# Side-chain substitutions in a minibinder directed at a GCN5 family acetyltransferase

The starting design was a 77-residue minibinder that sat with the end of its helix and its short C-terminal tail against the target, a GCN5 family acetyltransferase from Vibrionaceae.

Target sequence: MKFARKFECSSFVFTPIEIADAVYLLTAVNSDLFSESLPLANIKTLTQAENWCSNRMSEWNMGKCYVWSCRRLHNSQVIGQVTLLPQENRLALAYWVNPEFWGHGLATQMCKALLSHVRSSGYQGSIWAGVHSWNSRSSSVLKKLGFEQIVSNSENTAEYSLEIVC

Starting binder sequence: KIRIEIKIKKDKDDDDDDDLFKVSAILRDKNGNIDGFYYFYMNASGDIDPKSLLGLSDDDKEEIERLRRFALAFFLT

Binder residues Leu72, Phe74, Phe75 and Leu76 covered a largely hydrophobic target surface that included Pro39, Leu40, Trp52, Ala94 and Trp128. The binder's backbone formed hydrogen bonds to target Leu40, His132 and Asn135, while its first strand and a loop added polar contacts. All structures were modelled and all effects on binding estimated from them, without experimental testing. Substitutions refer to the binder, and each variant was compared with its parent, the best design at that point.

1. The combination of p.Glu5Tyr, p.Arg69Glu, p.Phe70Ser and p.Leu76Tyr was predicted to be deleterious and was discarded. Tyr76 kept the leucine's contacts, reached target Tyr95 and Trp96, and hydrogen-bonded to target Thr83, whereas the small Ser70 nearly lost contact with target Gln87. That loss may have outweighed the gains, although no substitution was isolated.

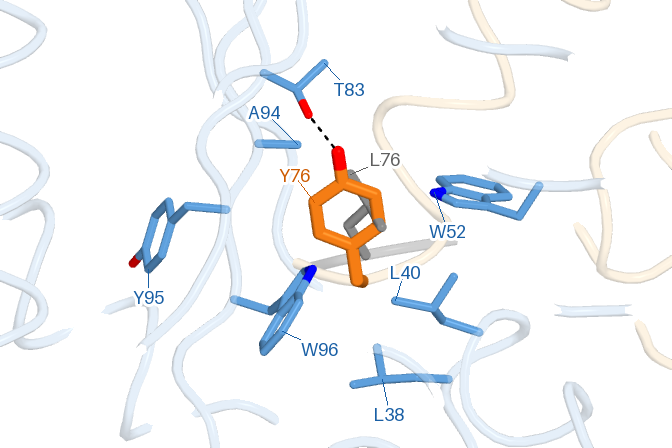
The p.Leu76Tyr site, with the old side chain in gray, the new in orange, and target residues including Trp52, Thr83 and Trp96 in blue. The close-ups each come from a single predicted structure, whose polar contacts are dashed; the description keeps to bonds found in a majority of the models.

2. On its own, p.Asp19Glu was predicted to be beneficial, and this variant became the parent. Both acidic side chains only grazed target Asn42, and the contacts did not explain the gain.

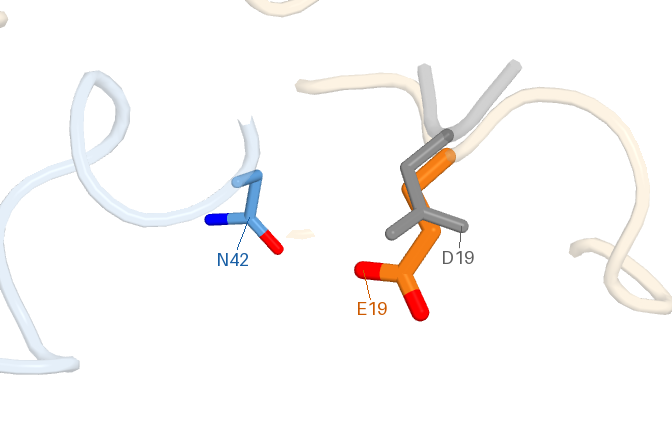
The p.Asp19Glu substitution beside target Asn42.

3. Together, p.Ser45Val, p.Arg69Leu and p.Thr77Asn were predicted to be neutral and were not retained. Val45 traded a hydrogen bond to the backbone of target Gln48 for wider packing, and Leu69 removed a positive charge near target Lys64. The Asn77 amide bonded to the target backbone at Leu93, Tyr95 and Gly130. These plausible gains brought no net advantage.

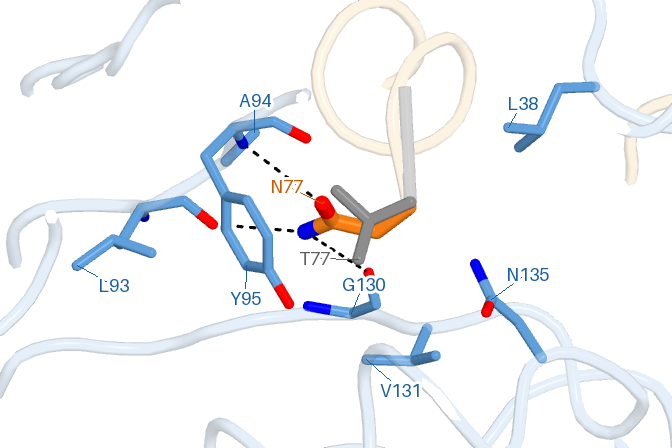
The p.Thr77Asn substitution with target Leu93, Tyr95 and Gly130.

4. A variant carrying p.Arg3Gln, p.Phe70Leu and p.Leu76Phe was expected to bind about as well as the parent, which stayed in place. Gln3 hydrogen-bonded to target Asn153, and the Phe76 ring extended to target Tyr95 and Trp96. Leu70 still met target Trp128 but gave up target Gln87 and Ala92, so gains and losses may have cancelled.

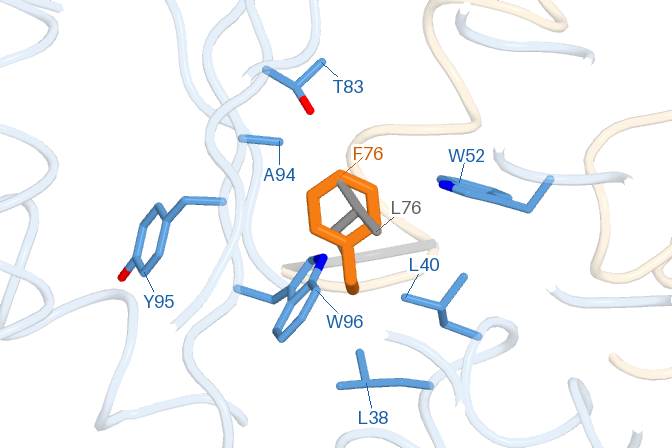
The p.Leu76Phe substitution among target Leu40, Trp52, Tyr95 and Trp96.

5. With p.Glu5Leu, p.Ile8Tyr and p.Leu76Phe, the design was predicted to bind more weakly and was set aside. Phe76 again broadened its packing, but Leu5 could not keep the glutamate's hydrogen bond to target Asn153, and Tyr8 found no lasting partner. Binder Lys10 also lost its bond to target Asn42. Because Phe76 had appeared in a neutral variant, the two strand substitutions were the likelier cause.

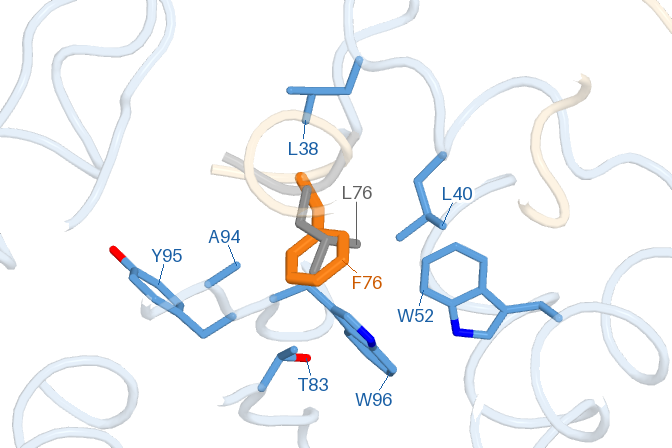
The p.Leu76Phe substitution with target Trp52, Thr83 and Ala94.

6. On introduction of p.Glu19Ile, p.Phe70His, p.Phe74Tyr and p.Leu76Met, the modelled interface improved, and all four were carried forward. Tyr74 preserved the ring's packing against target Trp128 and Thr157 and added target Gly130. The flexible Met76 lay against target Trp52, Thr83 and Ala94. His70 retained only target Gln87, and Ile19 remained marginal. A closer fit at binder positions 74 and 76 was a possible explanation, but credit could not be divided.

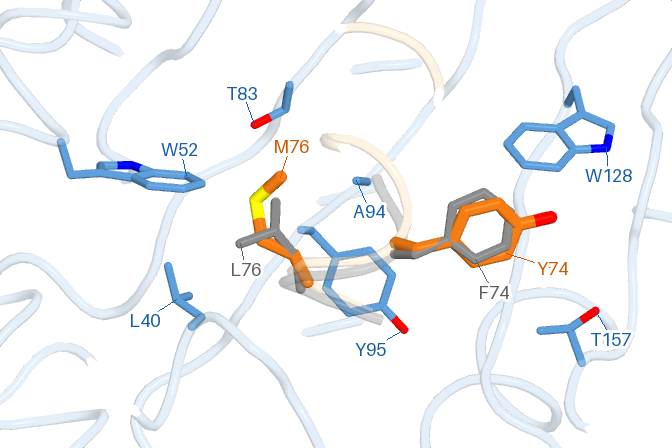
The p.Leu76Met and p.Phe74Tyr substitutions with target Trp52, Thr83, Ala94, Trp128 and Thr157.

7. Adding p.Glu5Gln, p.Lys7Asp and p.Phe75Trp gave a design predicted to bind more tightly, which became the parent. The larger indole of Trp75 kept target Pro39 and Trp52 and also covered target Leu40, preserving the backbone hydrogen bond there. Gln5 rested against target Asn153 and Ser154 without the glutamate's hydrogen bond, and Asp7 only brushed target Asn156. Greater hydrophobic burial may have contributed, since binder Met76 and Ala73 gained packing too.

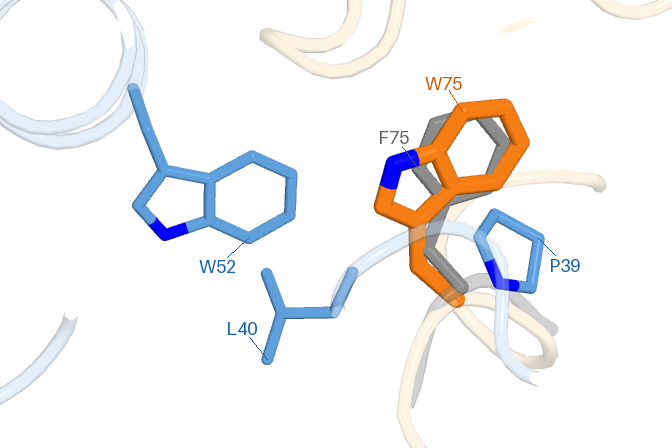
The p.Phe75Trp substitution with target Pro39, Leu40 and Trp52.

8. The variant with p.Phe21Tyr, p.Arg28Tyr, p.Arg66Glu and p.Ala73Asp was far less likely to bind, by the model, and was rejected. It could not be placed reliably on the target, so only the parent's contacts offered clues. There, binder Arg66 formed a salt bridge with target Glu88, and binder Ala73 lay against target Trp128. Reversing the first charge and putting a carboxylate in the second, hydrophobic site could both have been costly, as could disturbing the contact of binder Phe21 with target Pro39.

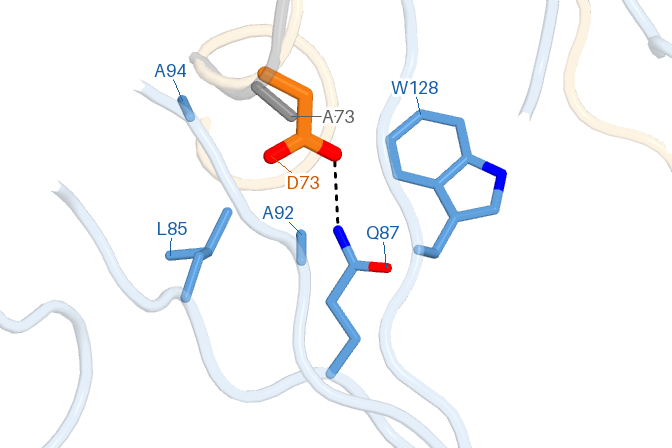
The p.Ala73Asp site with target Leu85, Ala92, Ala94 and Trp128.

9. Combining p.Arg3Lys, p.Phe21Ser, p.Asp47Leu and p.Ala73Tyr was predicted to be strongly deleterious, and the parent was kept. The bulky Tyr73 met target Trp52, Thr83 and Ala94 instead of Trp128, while binder Tyr74 and Trp75 lost their backbone bonds to target His132 and Leu40. This suggested that the ring had displaced the helix end. Ser21 also surrendered packing against target Pro39, and Lys3 and Leu47 lacked their predecessors' hydrogen bonds.

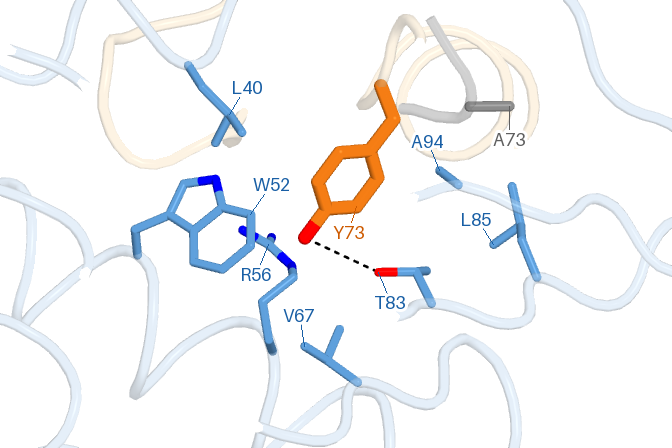
The p.Ala73Tyr substitution with target Trp52, Thr83 and Ala94.

10. The single substitution p.Lys1Met was predicted to be neutral and was not adopted. The lysine had no stable contact and the methionine merely skimmed target Asn89, as suited a peripheral position. A new salt bridge from binder Arg3 to target Glu159 brought no evident benefit.

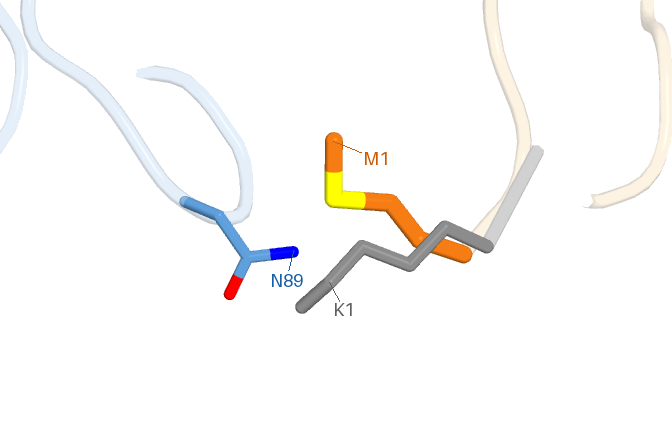
The p.Lys1Met substitution with target Asn89.

11. With p.Asp47Asn, the modelled interface neither improved nor deteriorated, and the parent stood. The amide hydrogen-bonded to target Asn55 as the carboxylate had, implying that the negative charge was dispensable.

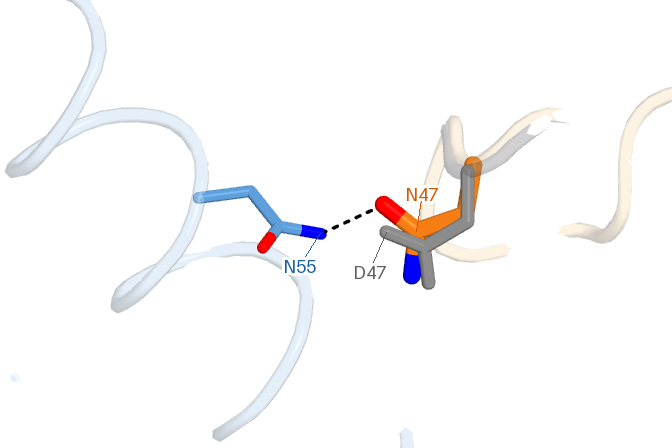
The p.Asp47Asn substitution beside target Asn55.

12. Tested alone, p.Thr77Asn left predicted binding essentially unchanged and was not kept. Threonine already bonded to the backbone of target Gly130, and asparagine added target Leu93 and Tyr95. Both residues used their own backbone to engage target His132 and Asn135. The extra bonds may only have repaid the cost of removing water from the amide.

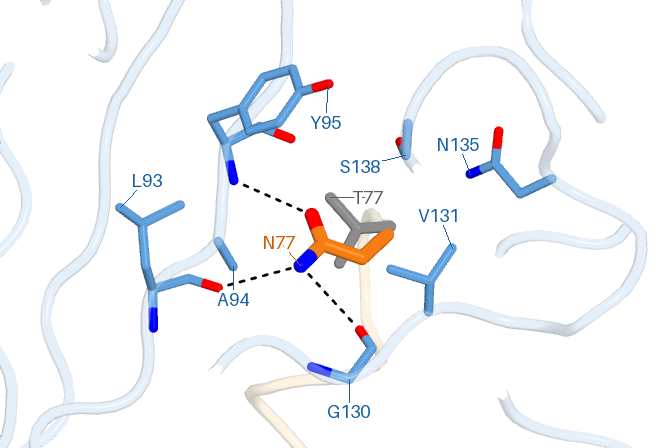
The p.Thr77Asn substitution among target Leu93, Tyr95, Gly130 and Asn135.

13. A design bearing p.Ala44Pro, p.Ser45Val and p.Asp58Pro was about as likely to bind as the parent, by the model, and did not replace it. Pro44 stayed against target Asn42, while Pro58 made no persistent contact. Val45 again exchanged the serine's side-chain hydrogen bond for packing that included target Ile43 and Trp52, apparently an even trade.

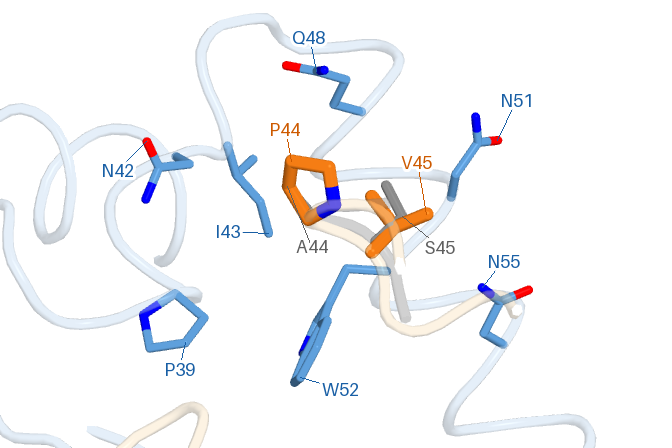
The p.Ser45Val and p.Ala44Pro substitutions with target Asn42, Ile43, Gln48 and Trp52.

14. The variant combining p.Ser45Trp, p.Arg69Asn, p.Tyr74Ser and p.Trp75Phe was expected to be a much weaker binder and was dropped. No dependable binding geometry emerged. Judging from the parent, Ser74 would have lacked the ring that covered target Trp128 and Thr157, and Trp45 may have been too large for the serine's site beside target Gln48 and Asn51. Phe75 had been accommodated earlier and was a less likely cause.

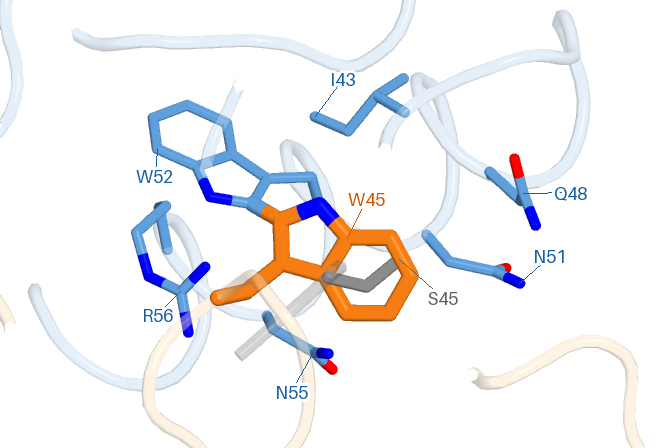
The p.Ser45Trp site with target Gln48, Asn51, Trp52 and Asn55.

15. Jointly, p.Arg3Gln, p.Lys10Met, p.Asp47Ser and p.Tyr74Met were predicted to be neutral, leaving the parent unchanged. Gln3 and Met10 gave up hydrogen bonds to target Asn153 and Asn42, while Ser47 maintained the one to target Asn55. Met74 lost target Trp128 and Val131 but kept target Gly130 and Thr157, along with its backbone bond to target His132. A long nonpolar side chain thus seemed able to stand in for the ring.

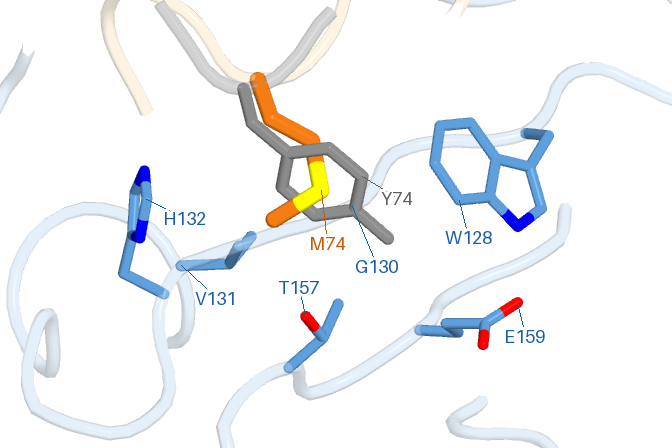
The p.Tyr74Met substitution with target Trp128, Gly130, His132 and Thr157.

16. With p.Arg69Leu, p.Leu72Phe and p.Tyr74Thr, the modelled interface deteriorated sharply, and the variant was discarded. The short, branched Thr74 scarcely reached the tyrosine's former partners and lost the backbone bond to target His132. Phe72 kept target Trp52 and Arg56 and added target Leu85, while Leu69, tolerated in variant 3, left target Lys64. Poor filling at binder position 74 was the most plausible cause, though crowding by Phe72 could not be excluded.

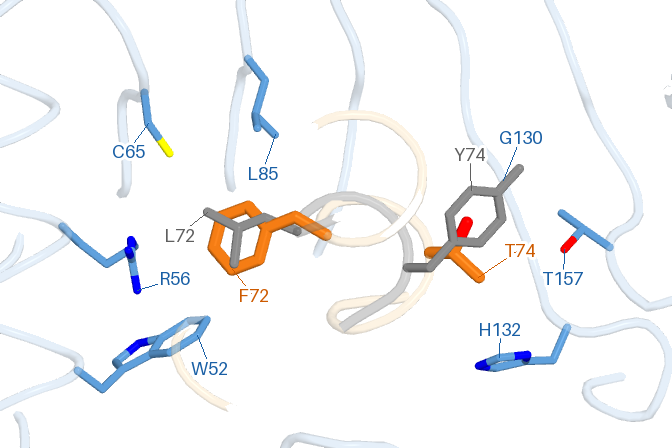
The p.Tyr74Thr and p.Leu72Phe substitutions with target Trp52, Arg56, Gly130, His132 and Thr157.

The best design overall was variant 7, which differed from the start by p.Glu5Gln, p.Lys7Asp, p.Asp19Ile, p.Phe70His, p.Phe74Tyr, p.Phe75Trp and p.Leu76Met. It was predicted to bind far more tightly than the starting design, and its interface was modelled with confidence.

Final binder sequence: KIRIQIDIKKDKDDDDDDILFKVSAILRDKNGNIDGFYYFYMNASGDIDPKSLLGLSDDDKEEIERLRRHALAYWMT

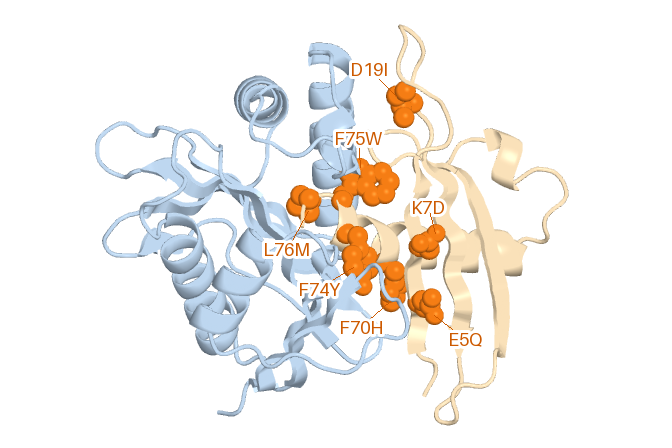
The whole final complex, with the target in pale blue, the binder in pale orange and side chains that differ from the start as orange spheres.

The predictions favored an interface carried by binder positions 72 to 77, combining hydrophobic packing with backbone hydrogen bonds to target Leu40, His132 and Asn135. The preferred binder had leucine at 72, a small alanine at 73, a large side chain at 74 (tyrosine, with methionine tolerated), tryptophan at 75 over target Pro39 and Leu40, a flexible methionine at 76, and threonine or asparagine at 77. Around this core, it had phenylalanine at 21, a compact residue at 45, a hydrogen-bonding residue at 47, and arginine at 66 opposite target Glu88.

The models argued against bulk or charge at binder position 73, short polar residues at 74, tryptophan at 45 and charge reversal at 66, and they showed no advantage for aromatic residues at 76. Most of these preferences were inferred from combined substitutions. Overall, the predictions favored filling the hydrophobic surface while preserving the backbone bonds over accumulating further polar side-chain contacts.